# Designing a nanobody against an acylphosphatase

The target was an acylphosphatase from Candidatus Roizmanbacteria.

Target sequence: MLTRAHLYVIGDVIKVGFRAWARIQIHAYNLTGWIRNVYHKPEIFGPHGGVEMVLQGKEQDIQGAIEAIRQGSPFSRIDDIEIKHEDPTETFQEFTVLKSESFNHRG

Starting nanobody, numbered sequentially along the chain: EVQLVESGGGLVQAGGSLRLSCAASGSTVSTNFVGWYRQAPGKQRVVVASIIDADKTGYSNSVKGRFTISRDNAKNTVYLQMNSLKPEDTAVYYCWLLDGNMDLYWGQGTQVTVSS

Nothing was measured in the lab: every structure was predicted, and each effect was judged from the computed interface.

## Design 1: p.Ile52Asn

We began in the binder's CDR2 loop, where p.Ile52Asn was predicted to impair binding. The substitution traded a hydrophobic side chain for a polar amide. Neither this design nor the starting nanobody settled reliably on the target, so no contact could explain the difference.

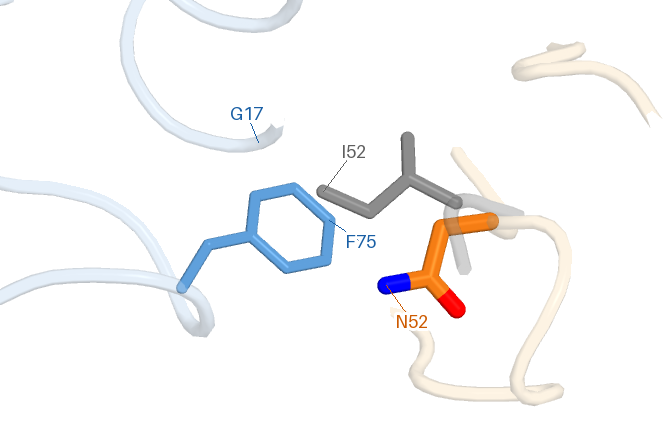
The p.Ile52Asn substitution near target Gly17 and Phe75, with the old side chain in gray, the new one in orange and target residues in blue. The close-ups each come from a single predicted structure, whose polar contacts are dashed; the text follows the consensus of the predictions, so the two can differ.

## Design 2: p.Leu98Val/p.Leu104Thr

Over in CDR3, p.Leu98Val/p.Leu104Thr was expected to give a weaker binder. Both leucines became shorter, branched residues with less hydrophobic surface to offer. The placement stayed uncertain, and neither substitution could be singled out.

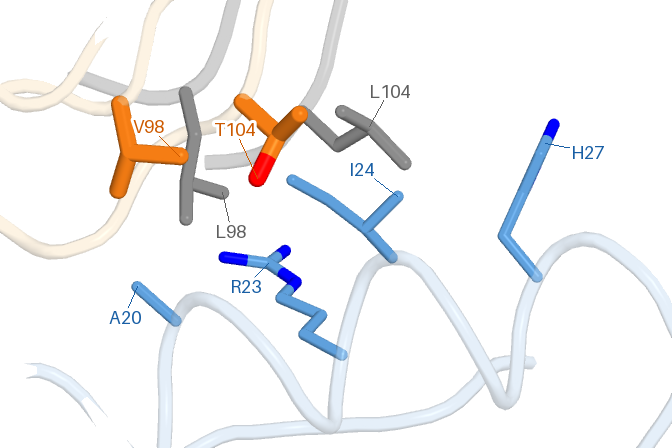
The p.Leu98Val/p.Leu104Thr substitutions with target Ala20, Arg23, Ile24 and His27.

## Design 3: p.Asp99Glu

Staying in CDR3, p.Asp99Glu was predicted to be harmful. It kept the negative charge and added one carbon, and there were again no dependable contacts to say why that mattered. The starting nanobody remained the parent sequence.

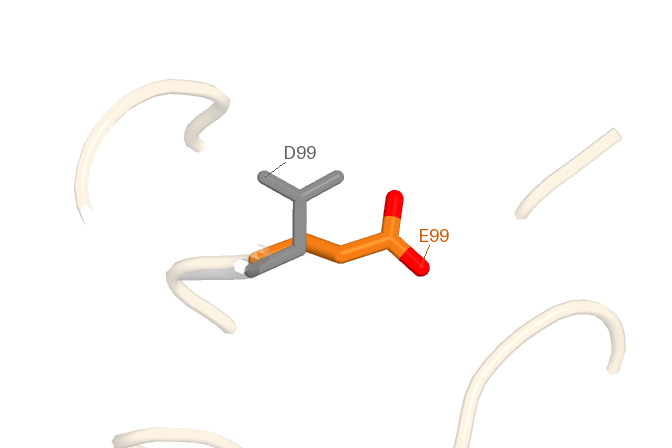
The p.Asp99Glu substitution, with the old binder laid onto the new pose and no target residue close enough to draw.

## Design 4: p.Gly58His/p.Leu98Ile

The pair p.Gly58His/p.Leu98Ile, in CDR2 and CDR3, was predicted to strengthen binding greatly. We now had a well-defined complex to look at. Where glycine had offered no side chain, binder His58 set a ring against target Trp21. Binder Ile98 rested on target Ala20 and Arg23, along the same helical stretch.

The chemistry made sense, since rings pack well against tryptophan, and isoleucine can cover both an alanine and the hydrocarbon stem of an arginine. We could not divide the credit, though. Both substitutions entered the parent sequence.

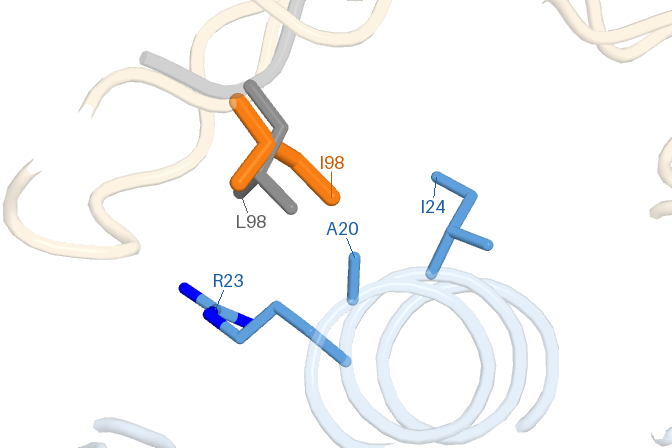
The p.Leu98Ile substitution with target Ala20, Arg23 and Ile24.

## Design 5: p.Ile52Asn/p.His58Lys/p.Leu104Ile

With p.Ile52Asn/p.His58Lys/p.Leu104Ile, the nanobody was expected to be a much weaker binder. In the parent sequence, Ile52 lay against target Gly17, Trp21 and Phe75, His58 against Trp21, and Leu104 against Arg23, Ile24 and His27. All three packing sites changed at once, and the model could no longer place the binder with confidence.

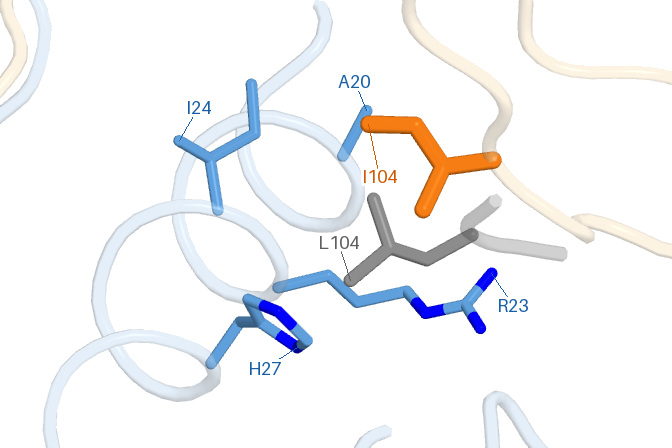
The p.Leu104Ile substitution with target Ala20, Arg23, Ile24 and His27.

## Design 6: p.Phe33Met

What about CDR1? There, p.Phe33Met was predicted to impair binding severely. The methionine still touched target Val16 and Ala20, just as the phenylalanine had, but contacts shifted farther away. Binder His58 left target Trp21, and binder Gln44 lost its hydrogen bond to the backbone of target Ala28, while binder Arg45 gained one to target His27. Perhaps, among these neighbors, the rigid ring had helped set the angle of the whole nanobody.

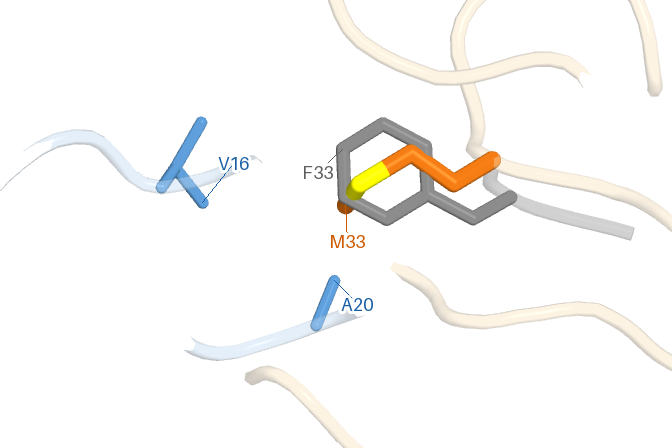
The p.Phe33Met substitution with target Val16 and Ala20.

## Design 7: p.Ser50Leu/p.Trp96Asn/p.Leu104Tyr

The combination p.Ser50Leu/p.Trp96Asn/p.Leu104Tyr was predicted to be very harmful. Binder Ser50, in CDR2, had only grazed target Trp21, while Trp96 and Leu104, in CDR3, had both leaned on target Ile24. No reliable arrangement survived. Removing the large indole plausibly uncovered Ile24, although added bulk at the other two positions could equally have been responsible.

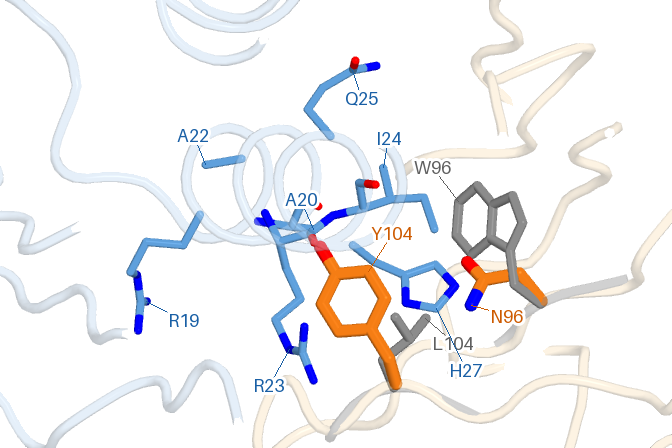
The p.Leu104Tyr/p.Trp96Asn substitutions laid onto the earlier design's pose, with target residues including Arg23, Ile24 and His27.

## Design 8: p.Asn32Ile

Back in CDR1, p.Asn32Ile was predicted to weaken binding sharply. The asparagine had made no lasting contact, whereas the isoleucine reached target Val16, and binder Phe33 picked up target Trp21. But binder Ile52 and His58 both came away from that tryptophan, and the bond from binder Gln44 to target Ala28 broke. A sensible hydrophobic contact had apparently been bought at the cost of the wider fit.

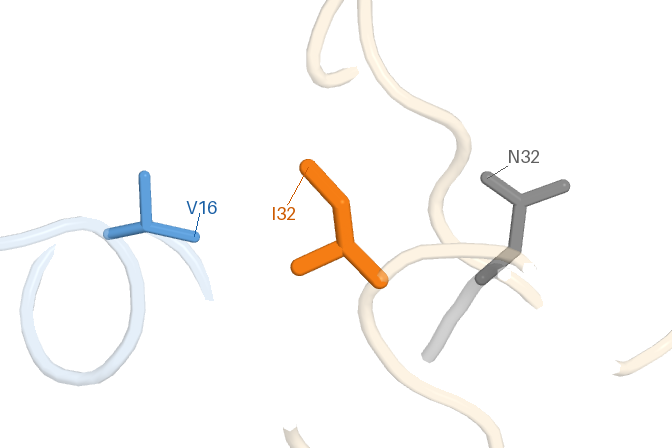
The p.Asn32Ile substitution with target Val16.

## Design 9: p.His58Gln

The CDR2 substitution p.His58Gln was expected to make a weaker binder. Histidine had packed against target Trp21; glutamine hydrogen-bonded to it instead and touched target Pro74. The backbone of binder Met102 also gained a hydrogen bond to target Arg23. Those additions did not compensate, which suggested that a ring against the tryptophan was worth more here than a flexible amide.

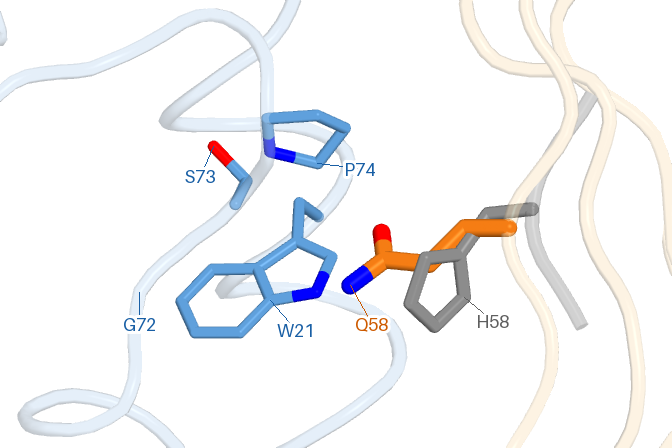
The p.His58Gln substitution with target Trp21, Gly72, Ser73 and Pro74.

## Design 10: p.His58Arg/p.Ile98Met/p.Leu104Tyr

For p.His58Arg/p.Ile98Met/p.Leu104Tyr, the prediction was a major weakening of binding. The binder's ring at target Trp21 became a long, charged chain, and its two compact residues beside target Arg23 became longer or bulkier. Any of these might have spoiled the fit, and with the complex no longer well defined, we could not say which.

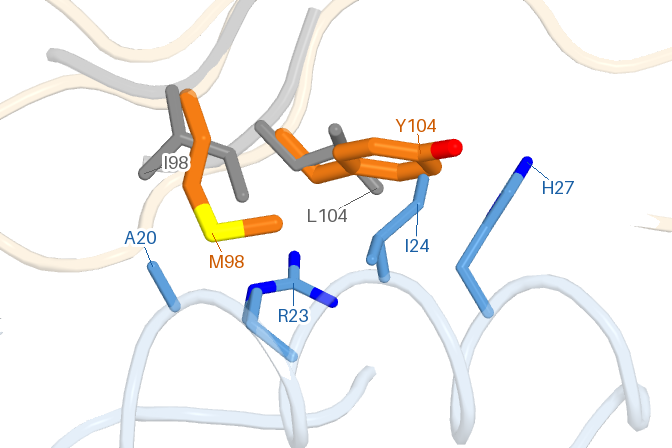
The p.Leu104Tyr/p.Ile98Met substitutions laid onto the earlier design's pose, with target Ala20, Arg23, Ile24 and His27.

## Design 11: p.Ile52Leu/p.Lys56Arg/p.Trp96Phe

Three chemically conservative substitutions, p.Ile52Leu/p.Lys56Arg/p.Trp96Phe, were together predicted to impair binding. Binder Arg56 kept the lysine's contact with target Phe75, and Phe96 kept the tryptophan's with target Ile24. Binder Leu52 held on to target Gly17 and Phe75 but lost Trp21.

Elsewhere, binder Phe33, Arg45 and Met102 gained contacts with target Trp21, His27 and Arg23, respectively, while binder Gln44 lost its hydrogen bond. Keeping each residue's chemical class had not quite kept the fit.

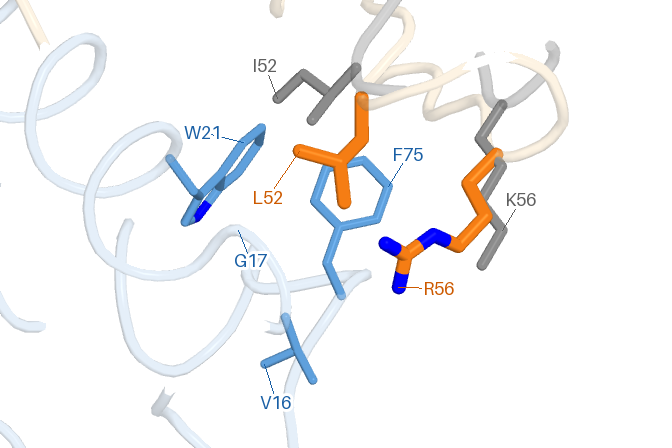
The p.Ile52Leu/p.Lys56Arg substitutions with target Val16, Gly17, Trp21 and Phe75.

## Design 12: p.Asn32Ile/p.Ile52Asp

Across CDR1 and CDR2, p.Asn32Ile/p.Ile52Asp was predicted to be strongly harmful, and the binder lost its settled position. Aspartate put a short, charged side chain where isoleucine had covered target Gly17, Trp21 and Phe75, possibly leaving that nonpolar patch poorly filled. However, p.Asn32Ile had already been costly alone, so the aspartate's share was unclear.

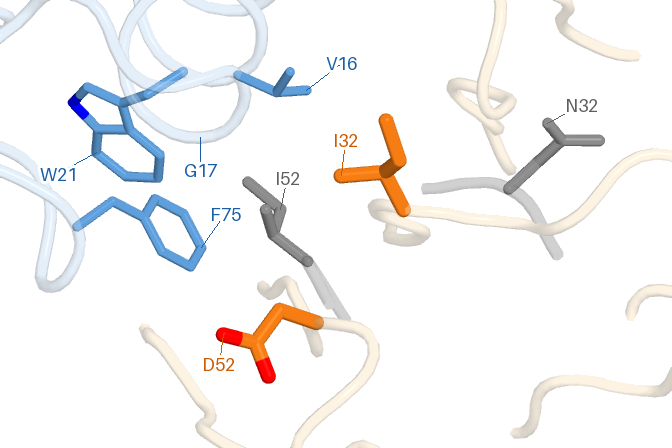
The p.Ile52Asp/p.Asn32Ile substitutions with target Val16, Gly17, Trp21 and Phe75.

## Design 13: p.Phe33Leu

In CDR1 again, p.Phe33Leu was expected to yield a far weaker binder. Leucine only brushed target Val16 and Ala20, where phenylalanine had packed against them. Binder Ile98 lost target Arg23 and binder Gln44 lost its bond to target Ala28, although the backbone of binder Met102 gained a bond to that arginine. Leucine probably lacked the reach for this site. We still had design 4 as the parent sequence.

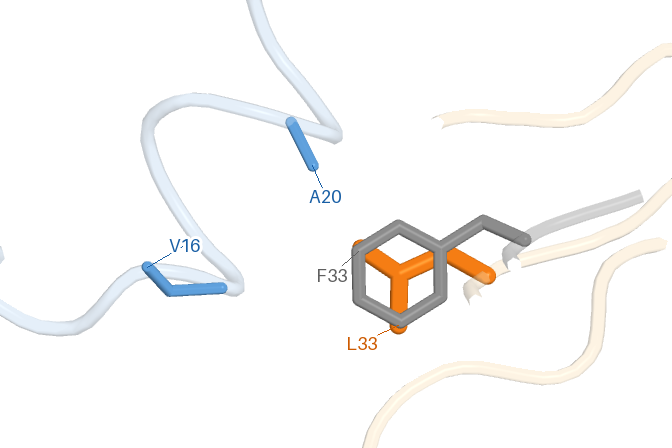
The p.Phe33Leu substitution with target Val16 and Ala20.

## Design 14: p.Asn32Ile/p.Phe33Met/p.Ile52Asp

Next came p.Asn32Ile/p.Phe33Met/p.Ile52Asp, which was predicted to improve binding. Binder Ile32 took up target Val16, and Met33 moved off that valine to lie against Gly17, Ala20, Trp21 and Phe75. Binder Asp52 touched only Phe75. Around them, binder Val47 gained target Trp21, and His58 gained both target Phe75 and a hydrogen bond to the backbone of target Gln71.

Notice that every one of these substitutions had appeared in a poorer design, and that the methionine was the only difference from design 12. The likely explanation was a handover: shortening binder residue 52 made room for flexible Met33 to cover the hydrophobic patch, while Ile32 filled the place it had left. All three were carried into the parent sequence.

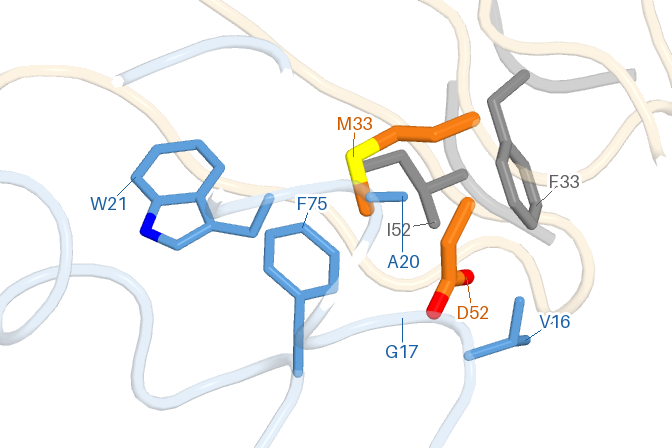
The p.Phe33Met/p.Ile52Asp substitutions with target Val16, Gly17, Ala20, Trp21 and Phe75.

## Design 15: p.Ile98Tyr/p.Leu104Asn

In CDR3, p.Ile98Tyr/p.Leu104Asn was predicted to weaken binding greatly. Binder Ile98 had sat on target Ala20 and Arg23, and Leu104 on target Ile24 and His27. After the change, there was no trustworthy placement. Tyrosine may have crowded the first site, or asparagine may have been too polar for the second.

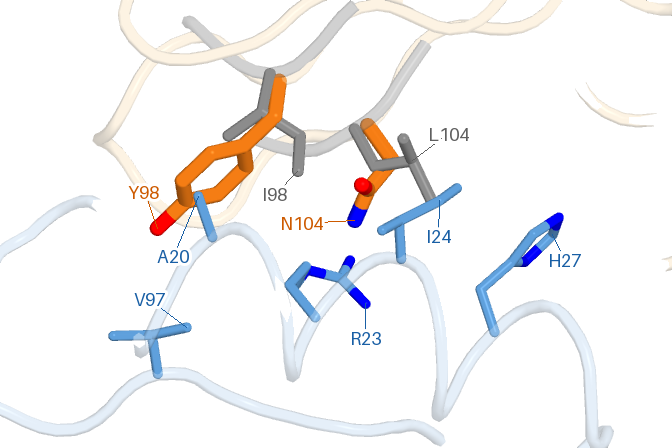
The p.Ile98Tyr/p.Leu104Asn substitutions laid onto the earlier design's pose, with target Ala20, Arg23, Ile24, His27 and Val97.

## Design 16: p.Ile32Met/p.His58Tyr/p.Ile98Leu

With one substitution in each CDR, p.Ile32Met/p.His58Tyr/p.Ile98Leu was expected to be a much weaker binder, and its position became uncertain. Binder His58 had been nestled among target Trp21, Pro74 and Phe75 while bonding to Gln71, a geometry that the longer tyrosine might not have matched. But the isoleucines on target Val16 and Ala20 were replaced too, so the cause remained open.

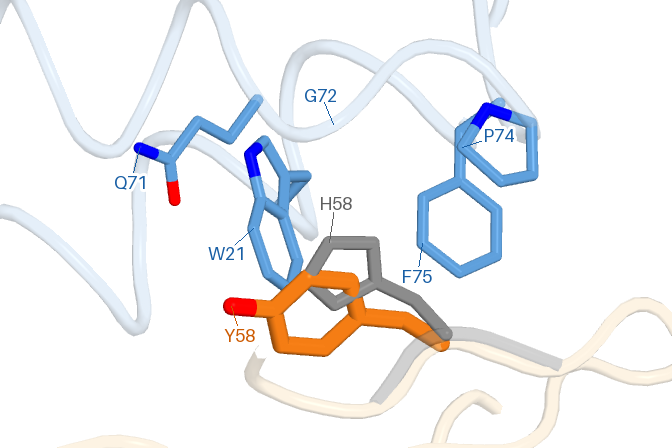
The p.His58Tyr substitution laid onto the earlier design's pose, with target Trp21, Gln71, Gly72, Pro74 and Phe75.

## Design 17: p.Leu104Ile

On its own, the CDR3 substitution p.Leu104Ile was predicted to impair binding heavily. Leucine had packed against target Ile24 and His27, yet its isomer gave no dependable complex. The two are similarly hydrophobic, but isoleucine branches closer to the backbone, so this site appeared to demand a particular shape. That fitted the earlier designs, in which every replacement of Leu104 had accompanied a predicted loss.

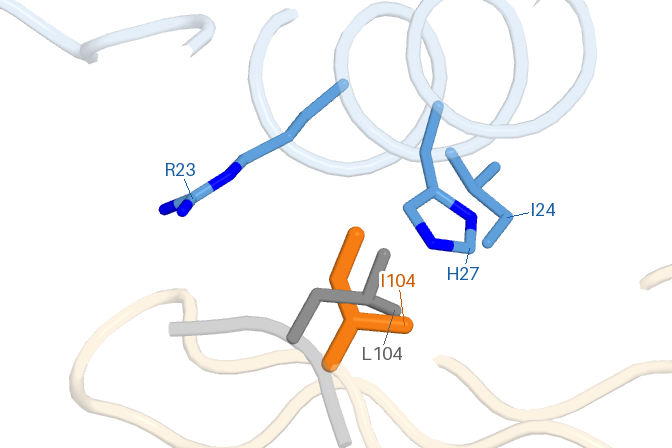
The p.Leu104Ile substitution with target Arg23, Ile24 and His27.

## Design 18: p.Asp103Asn

One position earlier, p.Asp103Asn was predicted to be helpful. Neither the aspartate nor the asparagine touched the target consistently, so contacts did not explain the gain. Removing the charge may have favored a useful CDR3 shape, but that was only a guess. Asn103 joined the parent sequence.

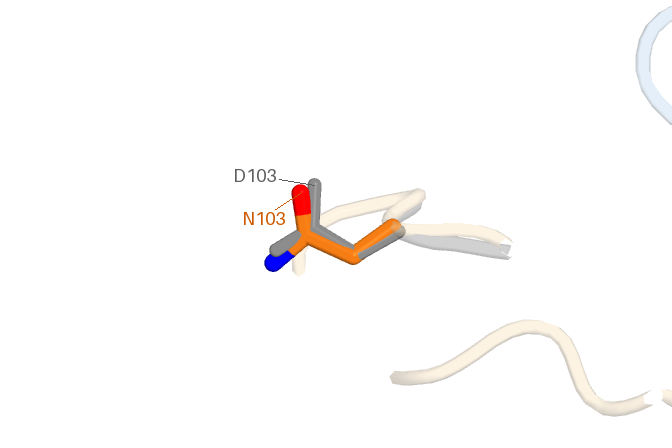
The p.Asp103Asn substitution, with no target residue close enough to draw.

## Design 19: p.Ile98Pro

Also in CDR3, p.Ile98Pro was predicted to be very harmful. The isoleucine's packing on target Ala20 and Arg23 gave way to an uncertain placement. Proline has less reach, restricts the backbone and lacks an amide hydrogen, so it may have disturbed the loop as well as the contact.

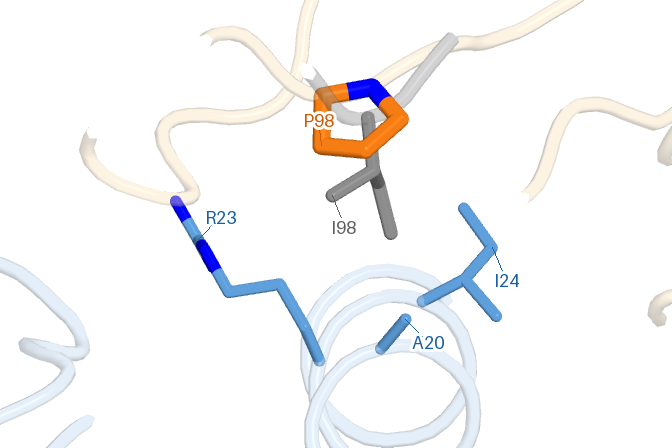
The p.Ile98Pro substitution laid onto the earlier design's pose, with target Ala20, Arg23 and Ile24.

## What this target wanted from a binder

Design 18 was the best overall, with a confidently modelled interface, and was expected to be a far stronger binder than the starting nanobody. It carried p.Asn32Ile/p.Phe33Met/p.Ile52Asp/p.Gly58His/p.Leu98Ile/p.Asp103Asn.

Final sequence: EVQLVESGGGLVQAGGSLRLSCAASGSTVSTIMVGWYRQAPGKQRVVVASIDDADKTHYSNSVKGRFTISRDNAKNTVYLQMNSLKPEDTAVYYCWLIDGNMNLYWGQGTQVTVSS

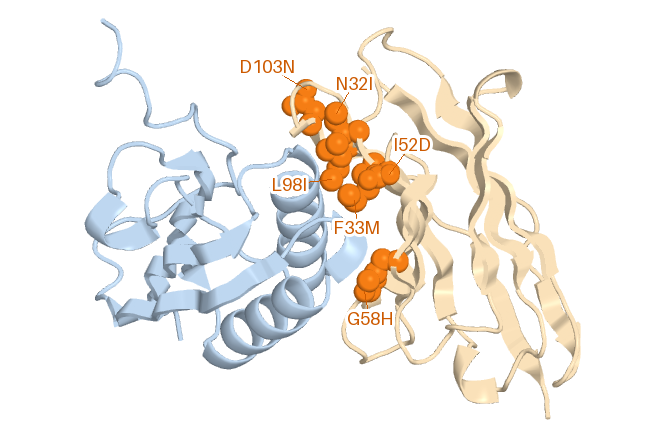
The whole final complex, with the target in pale blue, the binder in pale orange and side chains that differ from the start as orange spheres.

The predictions favored close, mostly hydrophobic cover of the target's helical stretch from Val16 to Tyr29, together with Pro74 and Phe75. Around target Val16, Trp21 and Phe75, they favored branched Ile32, flexible Met33 and short Asp52 as a set in the binder. Beside these, binder His58 supplied a compact ring that could both pack and hydrogen-bond to the target backbone.

In CDR3, they favored Ile98 on target Ala20 and Arg23, Leu104 on target Arg23, Ile24 and His27, and neutral Asn103. Binder Trp96 covered target Ile24, and Met102 lay against target Val16, Arg19, Ala20 and Val97. The framework contributed too, although it was never varied: binder Tyr37, Gln44 and Arg45 hydrogen-bonded to target His27 and Ala28, while Val47 and Trp106 added packing.

The predictions argued against replacing binder Leu104 even with its isomer, putting proline at 98, giving up the histidine at 58, or changing 32 or 33 in isolation. Above all, they favored neighboring side chains that fitted the target together, since an extra contact or hydrogen bond by itself did not assure stronger predicted binding.